The site on this phage protein from Tatumella poses a mixed chemical problem. Its helices expose leucine, valine and isoleucine side chains among glutamates, so a binder has to cover a greasy surface while leaving the nearby charges with water or a polar partner.

The target sequence is: MRRNKQEKLTESVLGEAVISLLEVNAPLNGSTLANCIKHMITVEVNPERSHALCCALAEVKASLSSAREADSVKTSAIPAFKDIKKH

The starting minibinder, of 92 residues, is: MNSKTIEIIAIILGAIIGLFAATEGKSPKERKAIRIFILASALNPLDNQPPLTEEETKELAKVAKEVLEKLKSGDPPSAIKTAEKYIEKLKQ

Backbone model:
């Protein structure tokens, strides 16, 4: 399935944020990635890229909440993750 | 180079590729969920790993840029090949 422009930008800026952390020899984790994206938002002048950065930030924040609350919230998706981890 | 460092590098490159390519054939909502899963399961836990050296990180950044550019141009097989070639080089 072909990605739309907005989703492609979101994927791109996520990758750019990872690369930016590597370029400055910063730790690479969800917290540093979120902070990197927050900074990219403050300096971004293109409205489409700025929106994609906001979407990317929301995804990173969701990944942090999901990791922190994984034990306390059970969904049908969690059994699939258990199968992958137990393999 | 030790196998733990190579594993960390492979996780980083694999995560970049997965954010773009592992979602082929999925809906936009499903792709978003898969990206959140990759971030939570691969990237968020990296704090527990030994740090890469500055030279290793700079070299990795160059390869990751190349991988990302190939993904952006719509060529995931070439991006994967680039990552695999680099990993194989490190095992020597």
């Amino acid at each position: 399935m072909r990605r739309n422009k907005q989703e492609k930008l979101t994927e791109s800026v996520l990758g750019e944020a990872v690369i930016s952390l590597l370029e400055v020899n910063a730790p690479l984790n969800g917290s540093t990635l979120a902070n990197c994206i927050k900074h990219m938002i403050t300096v971004e002048v293109n409205p489409e890229r700025s929106h994609a950065l906001c979407c990317a930030l929301a995804e990173v924040k969701a990944s942090l909440s999901s990791a922190r609350e994984a034990d306390s919230v059970k969904t049908s998706a969690i059994p699939a993750f258990k199968d992958i981890k137990k393999h | 180079m030790n196998s733990k460092t190579i594993e960390i590098i492979a996780i980083i490159l694999g995560a970049i590729i997965g954010l773009f390519a592992a979602t082929e054939g999925k809906s936009p909502k499903e792709r978003k969920a898969i990206r959140i899963f990759i971030l939570a399961s691969a990237l968020n836990p990296l704090d527990n790993q030994p740090p890469l050296t500055e030279e290793e990180t700079k070299e990795l950044a160059k390869v990751a840029k190349e991988v990302l550019e190939k993904l952006k141009s719509g060529d995931p097989p070439s991006a994967i090949k680039t990552a695999e070639k680099y990993i194989e080089k490190l095992k020597q």

All structures and outcomes here are model predictions, plausible but untested by experiment. Each design is compared with the baseline, the best design so far. Residues belong to the binder unless marked as the target's.

## Design 1: Larger aromatics

What do F20W and L71Y do together? They are expected to reduce affinity and are dropped. Trp20 and Tyr71 both hydrogen-bond to target Glu11, but Phe20's backbone bond to target Arg3 disappears, and Leu19 leaves target Leu14. The larger rings may disturb neighbouring packing.

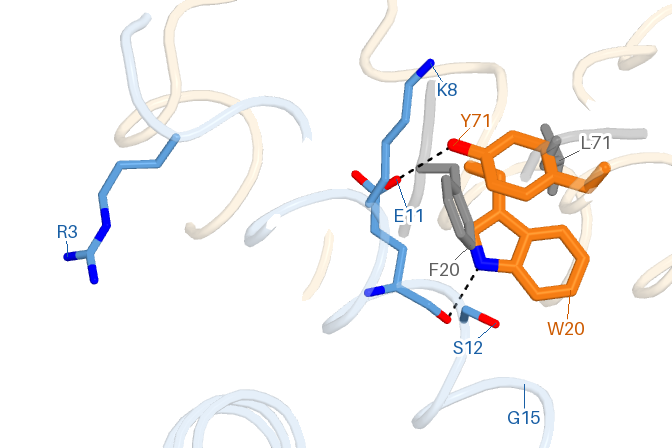
F20W and L71Y, with old side chains gray, new ones orange, and target residues including Arg3, Glu11 and Gly15 blue. These views use one predicted model apiece and draw its polar contacts as dashes; only those that persist from model to model count as bonds in the text.

## Design 2: Conservative exchanges

Do edits as modest as K32R and T57S matter? Their predicted effect is positive, and both enter the baseline. Arg32 lies against target Glu59, as lysine does. Ser57 hydrogen-bonds to the backbone of target Leu22, whereas threonine bonds to target Asn25. The smaller serine may reach the backbone more easily, though neither edit is tested alone.

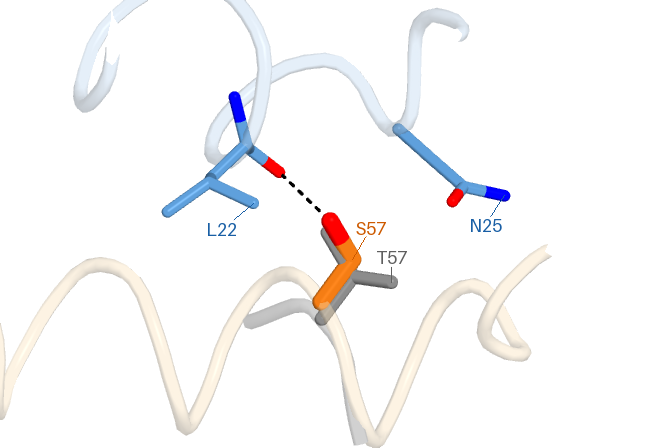
T57S beside target Leu22 and Asn25.

## Design 3: Moving a charge

What happens when N44D and D47N move a negative charge along helix 2? The swap is predicted to be neutral and is not kept. Position 44 loses only glancing contacts. Asn47 still touches target Asn29 without aspartate's hydrogen bond, suggesting that this bond contributes little.

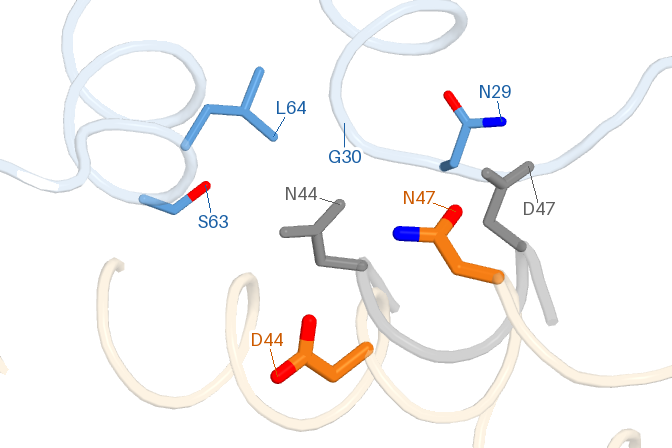
D47N and N44D with target Asn29, Gly30, Ser63 and Leu64.

## Design 4: Smaller polar residues

Does trimming side chains with T53S and E56D make a difference? Expected affinity is essentially unchanged, so the baseline stands. Either residue at 53 only grazes target Asn25, and neither acid at 56 has a lasting target contact.

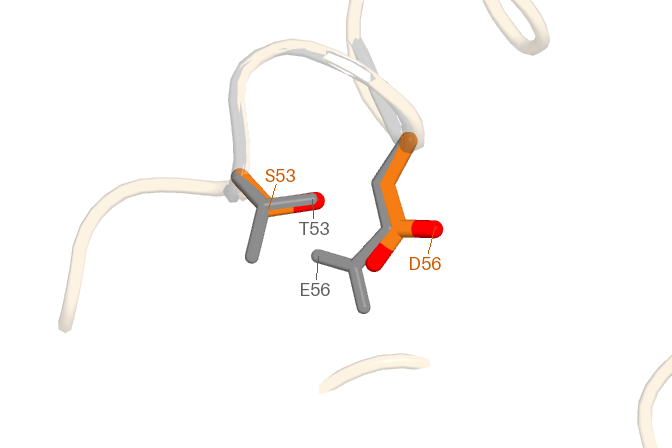
T53S and E56D, with the old binder overlaid on the new pose.

## Design 5: Along helix 3

How does the binder respond to E54P with L60A? The predicted effect is neutral, and neither is retained. Contact thins between position 54 and target Asn25, and between position 60 and target Leu22. Ser57 gains a hydrogen bond to target Asn25, which may compensate.

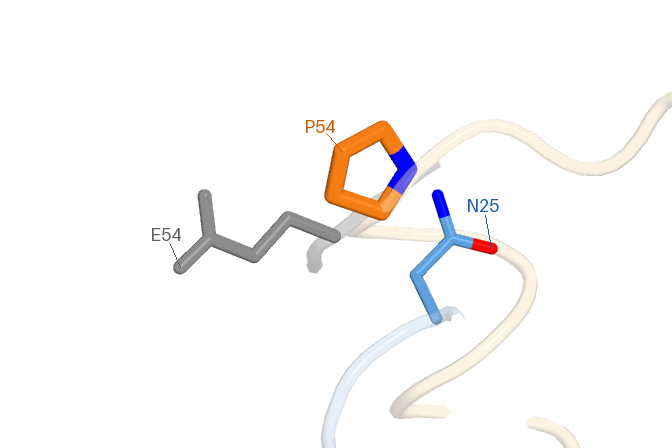
E54P next to target Asn25.

## Design 6: Helices 1 and 4

What follows from A15M, G18Q and K85E? They are expected to enhance affinity, and all are carried forward. Met15 and Gln18 just brush target Val18 and Ile78, respectively, while Glu85 has no steady target partner. Elsewhere, Arg35 adds packing against target Glu59, and Leu43 against target Asn29 and Gly30, although Asp47 loses its hydrogen bond. Replacing glycine may steady helix 1, but no single edit can take the credit.

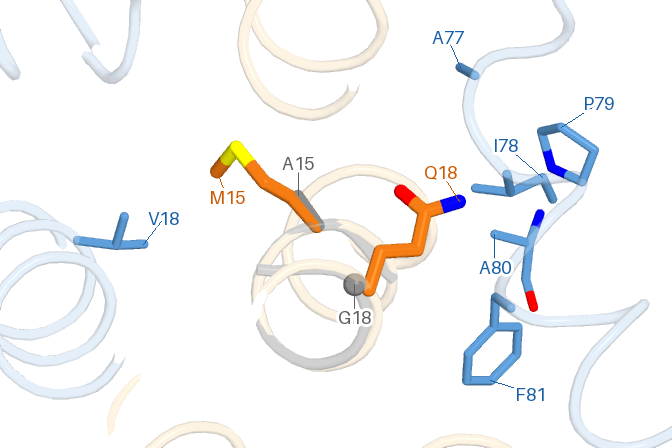
G18Q and A15M near target Val18 and Ala77 through Phe81, with the old binder overlaid on the new pose.

## Design 7: The loops

What comes of K26W and L52A, both in loops? They are predicted to be strongly deleterious and are discarded. In the baseline, Lys26 makes no lasting target contact and Leu52 lightly touches target Leu22 and Asn25. The edited binder cannot be placed reliably on the target, so there are no new contacts to explain the loss.

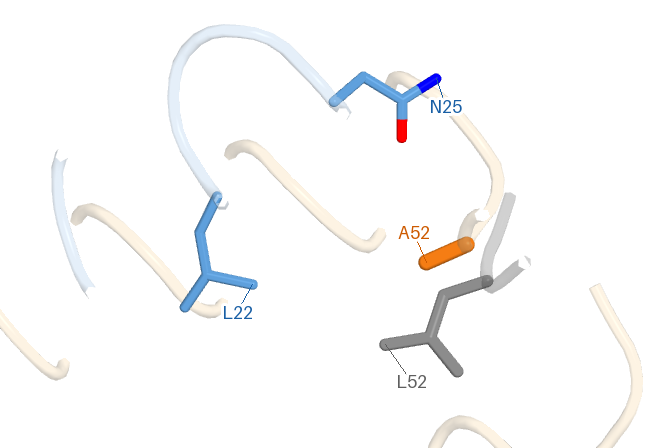
L52A with target Leu22 and Asn25.

## Design 8: Leucines to rings

How do L52Y, L68W and E84Q fare? Their predicted effect is negative, leaving the baseline in place. Tyr52 stays peripheral. Leu68 sits over target Gly15, Glu16 and Ile19, whereas tryptophan leaves that glutamate and spreads toward target Glu11 and Ser12. Gln84 gives up glutamate's salt bridge to target Lys85 and its contact with target Phe81. Either crowding at 68 or the lost charge pair could be responsible.

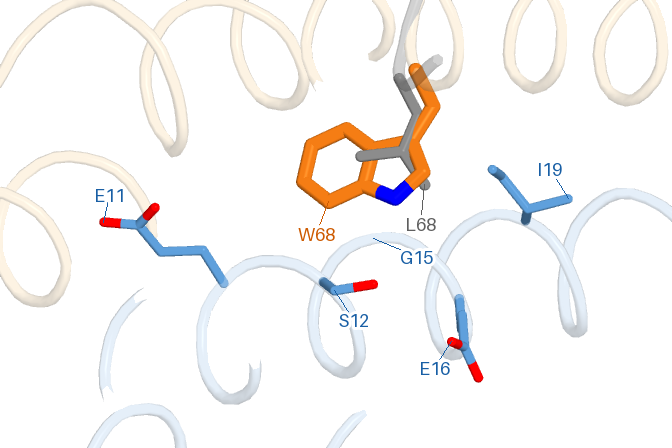
L68W among target Glu11, Ser12, Gly15, Glu16 and Ile19.

## Design 9: Bulk at the interface

What does the added bulk of L19F and A64Y bring? It is expected to reduce affinity, and both edits are set aside. Phe19 adds target Glu11 to its contacts, and Tyr64 reaches beyond target Ile19 to target Gly15, Val18 and Leu22. However, Ile12 loses target Leu22 and Lys65 stops packing against target Glu23. The rings may gain their contacts by displacing other side chains.

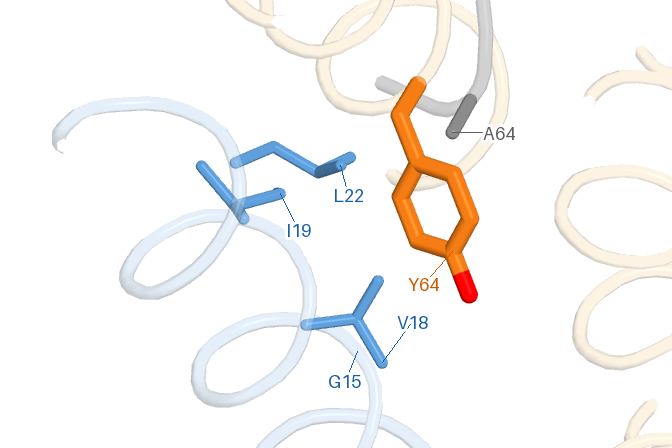
A64Y facing target Gly15, Val18, Ile19 and Leu22.

## Design 10: Flexible replacements

What is the effect of F20M with E54G? The pair is predicted to be neutral and is not adopted. Met20 only skims target Lys8 and Glu11, and Gly54 hardly reaches target Asn25. New polar links from Thr23 and Arg31 to target Glu11 may offset the lost packing.

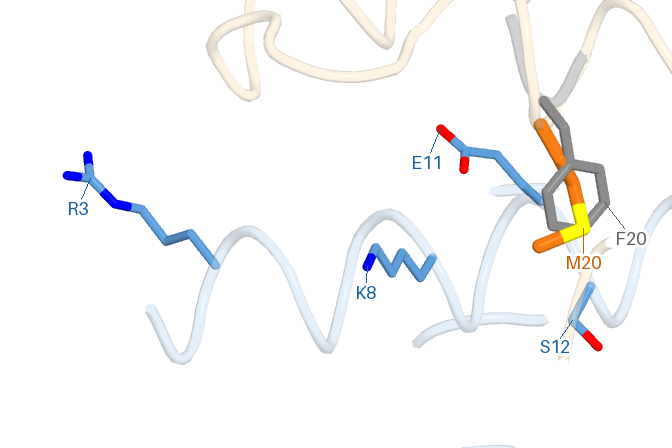
F20M near target Arg3, Lys8, Glu11 and Ser12.

## Design 11: Helices 3 and 4

How do E59K and I80M change things? They are predicted to be beneficial, and both join the baseline. Neither new residue contacts the target steadily, although the former Ile80 rests on target Ile84 and Lys85. The binder shifts, bringing Leu19 against target Glu11 and Phe20 against target Lys8, while Thr23 hydrogen-bonds to target Glu11. The effect seems indirect, and the charge reversal may also suit this acidic site.

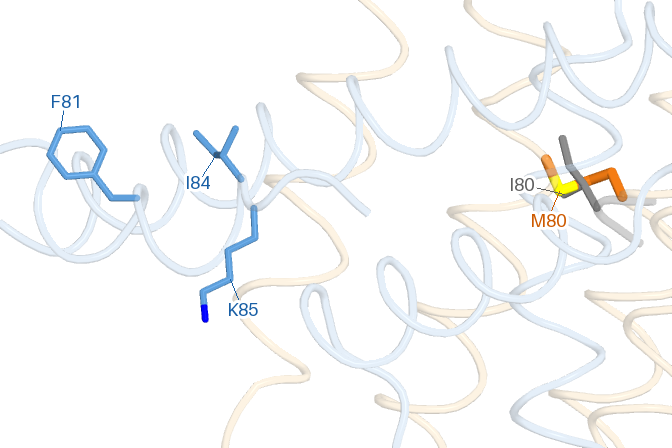
I80M with target Phe81, Ile84 and Lys85.

## Design 12: Two hydrophobic positions

What happens with F37A and L68H? They are expected to reduce affinity sharply and are rejected. His68 hydrogen-bonds to the backbone of target Ser12 but leaves target Glu16, and the binder moves, undoing the contacts gained in design 11. A polar ring may suit the surface at target Gly15 and Ile19 less well than leucine. Position 37 has no steady target contact in either form.

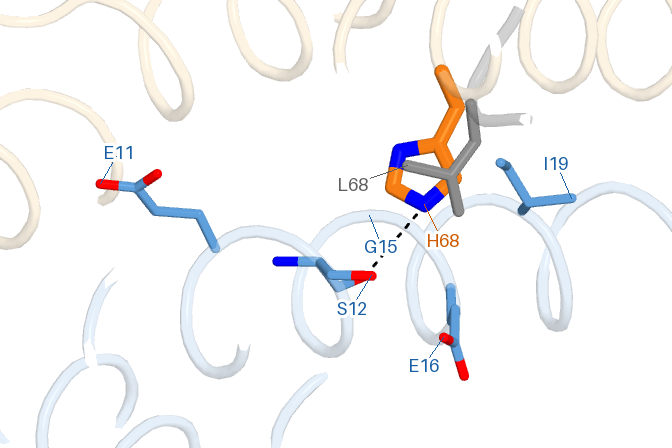
L68H beside target Ser12, Gly15, Glu16 and Ile19.

## Design 13: Two valines

How does valine serve in L39V and A64V? The predicted effect is negative, so neither stays. Leu39 reaches target Leu14, Glu59 and Val60, but in the shifted pose Val39 meets only target Ser63. Val64 keeps alanine's contact with target Ile19. Valine may be too short at 39, and its branching near the backbone generally suits helices poorly.

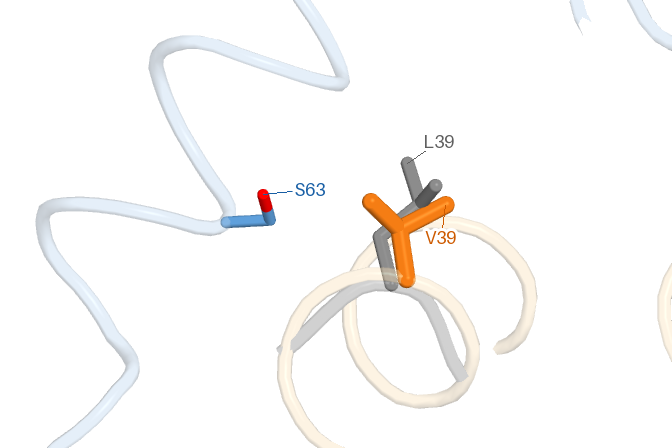
L39V near target Ser63, with the old binder overlaid on the new pose.

## Design 14: Recombining edits

What if E54P accompanies F37A and L68H? The combination is predicted to be strongly deleterious, and the baseline holds. Pro54 preserves contact with target Asn25, while His68 again bonds to target Ser12 and leaves target Glu16 as the binder moves. Proline appears to do nothing to rescue the other edits.

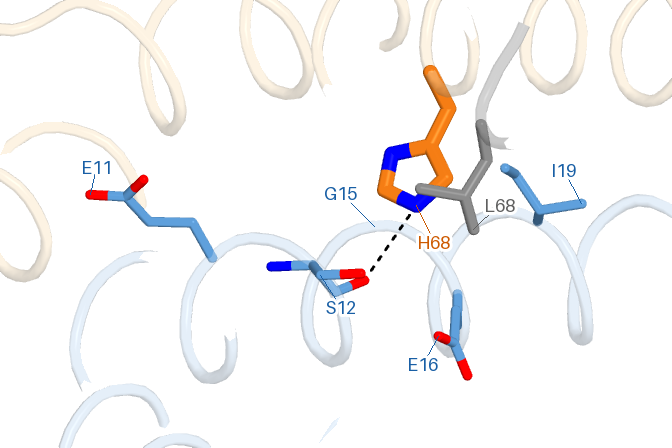
L68H with target Glu11, Ser12, Gly15, Glu16 and Ile19.

## Design 15: Positions 37 and 54

How do F37A and E54P behave with Leu68 intact? They are expected to reduce affinity and are not kept, but the loss is smaller than in design 14, pointing to a cost from His68. Pro54 still meets target Asn25, yet the pose changes and design 11's new contacts vanish. Phe37 may support the binder's own fold, though the target contacts cannot establish that.

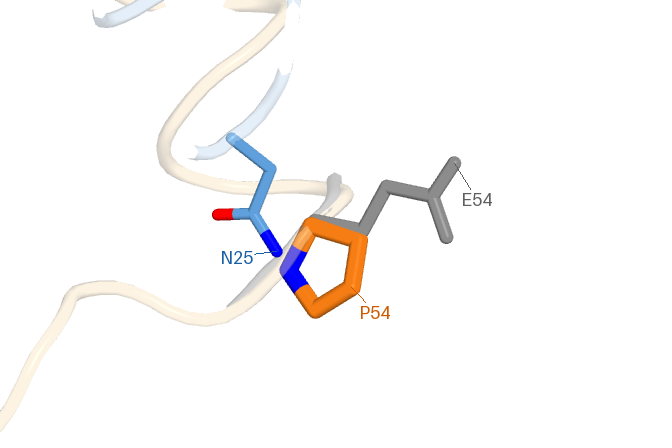
E54P beside target Asn25.

## Design 16: Positions 22, 56 and 68

What do A22L, E56D and L68H do with Phe37 intact? Their predicted effect is negative, and all are dropped. Positions 22 and 56 remain without steady target partners. His68 keeps leucine's neighbours and bonds to target Ser12, but the binder shifts and Thr23 loses target Glu11. Histidine's extra hydrogen bond again seems insufficient to make up for the rearrangement.

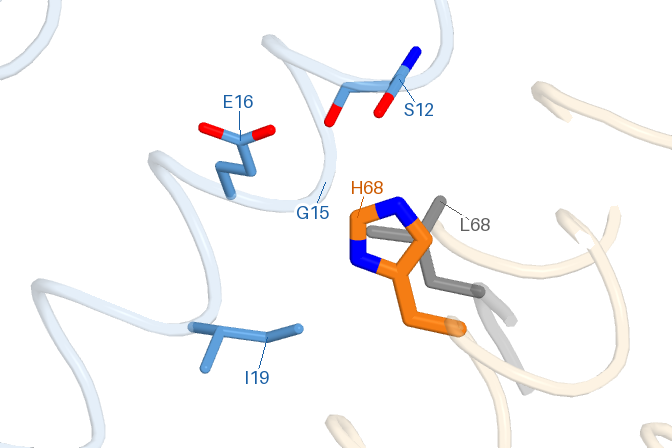
L68H among target Ser12, Gly15, Glu16 and Ile19.

## Design 17: Helices 1 and 3

What results from I16R, F20L and E54Q? The predicted effect is strongly negative, and none is retained. Gln54 stays against target Asn25, but Arg16 and Leu20 have no stable hold on the target. Ile12 also loses target Leu22 and Leu28, and Leu19 loses target Leu14. A charge replacing Ile16, which lies near target Val18, may push helix 1 away, although the missing Phe20 ring could contribute.

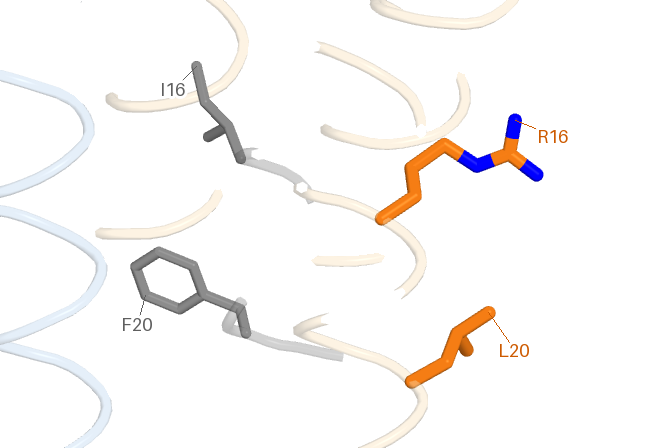
F20L and I16R, with the old binder overlaid on the new pose.

## Design 18: Positions 48 and 54

Does N48Q with E54P alter the picture? The pair is predicted to be deleterious and is left out. Position 48 has no lasting target contact either way, and Pro54 retains target Asn25. The binder shifts, with Arg31 and Arg35 forming salt bridges to target Glu7 while design 11's gains disappear. The edited residues' own contacts do not explain this movement.

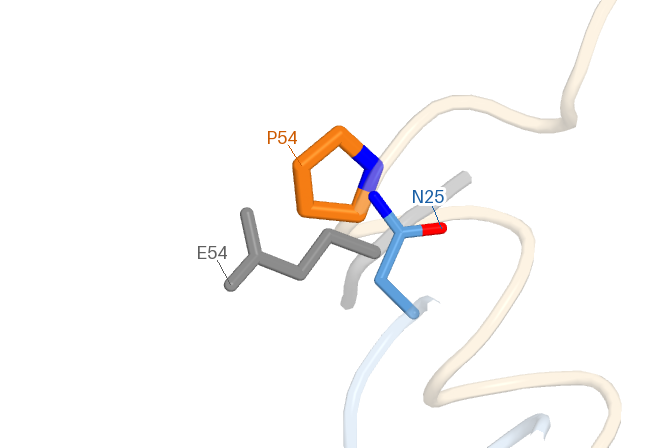
E54P with target Asn25.

## What this target wants

The best design overall is design 11, which carries A15M, G18Q, K32R, T57S, E59K, I80M and K85E. Its interface is modelled with confidence, and it is predicted to be a large improvement on the start.

Its sequence is: MNSKTIEIIAIILGMIIQLFAATEGKSPKERRAIRIFILASALNPLDNQPPLTEEESKKLAKVAKEVLEKLKSGDPPSAMKTAEEYIEKLKQ

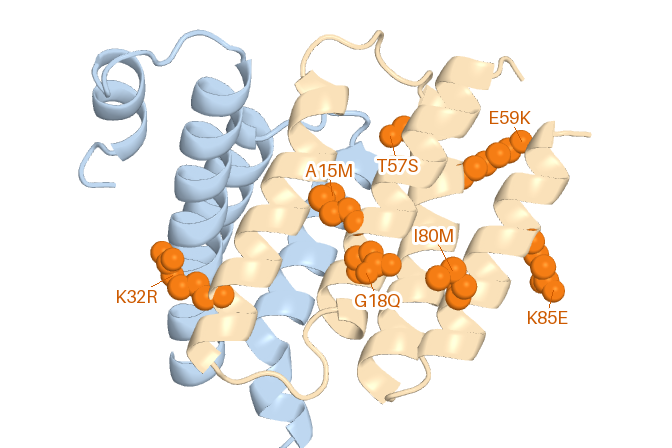
The final complex, with the target pale blue, the binder pale orange, and side chains that differ from the start shown as orange spheres.

The predictions favor an aliphatic centre. Ile12 covers target Leu22 and Leu28, Leu19 and Leu39 meet target Leu14, and Leu43 lies against target Leu28 and Leu33. Ile36 rests on target Glu59, Ala62 and Ser63. On helix 3, a small Ala64 and a nonpolar Leu68 share target Ile19.

Around that centre, they favor complementary polar groups. Arg31, Arg35 and Thr23 engage target Glu11, Arg35 also pairs with target Glu59, Lys72 with target Glu16, and Glu24 with target Lys8. Ser57 offers a small hydroxyl to the backbone of target Leu22. Phe20 covers target Lys8, Glu11 and Ser12, although methionine is tolerated in one combination.

The predictions argue most directly against histidine at 68. With less certainty, because the edits come in groups, they disfavor tryptophan at 20 or 68, larger residues at 64, a shorter one at 39, a charge at 16, and cutting Phe37 or Leu52 down to alanine. They favor preserving the fit of the whole interface over adding contacts at any one side chain.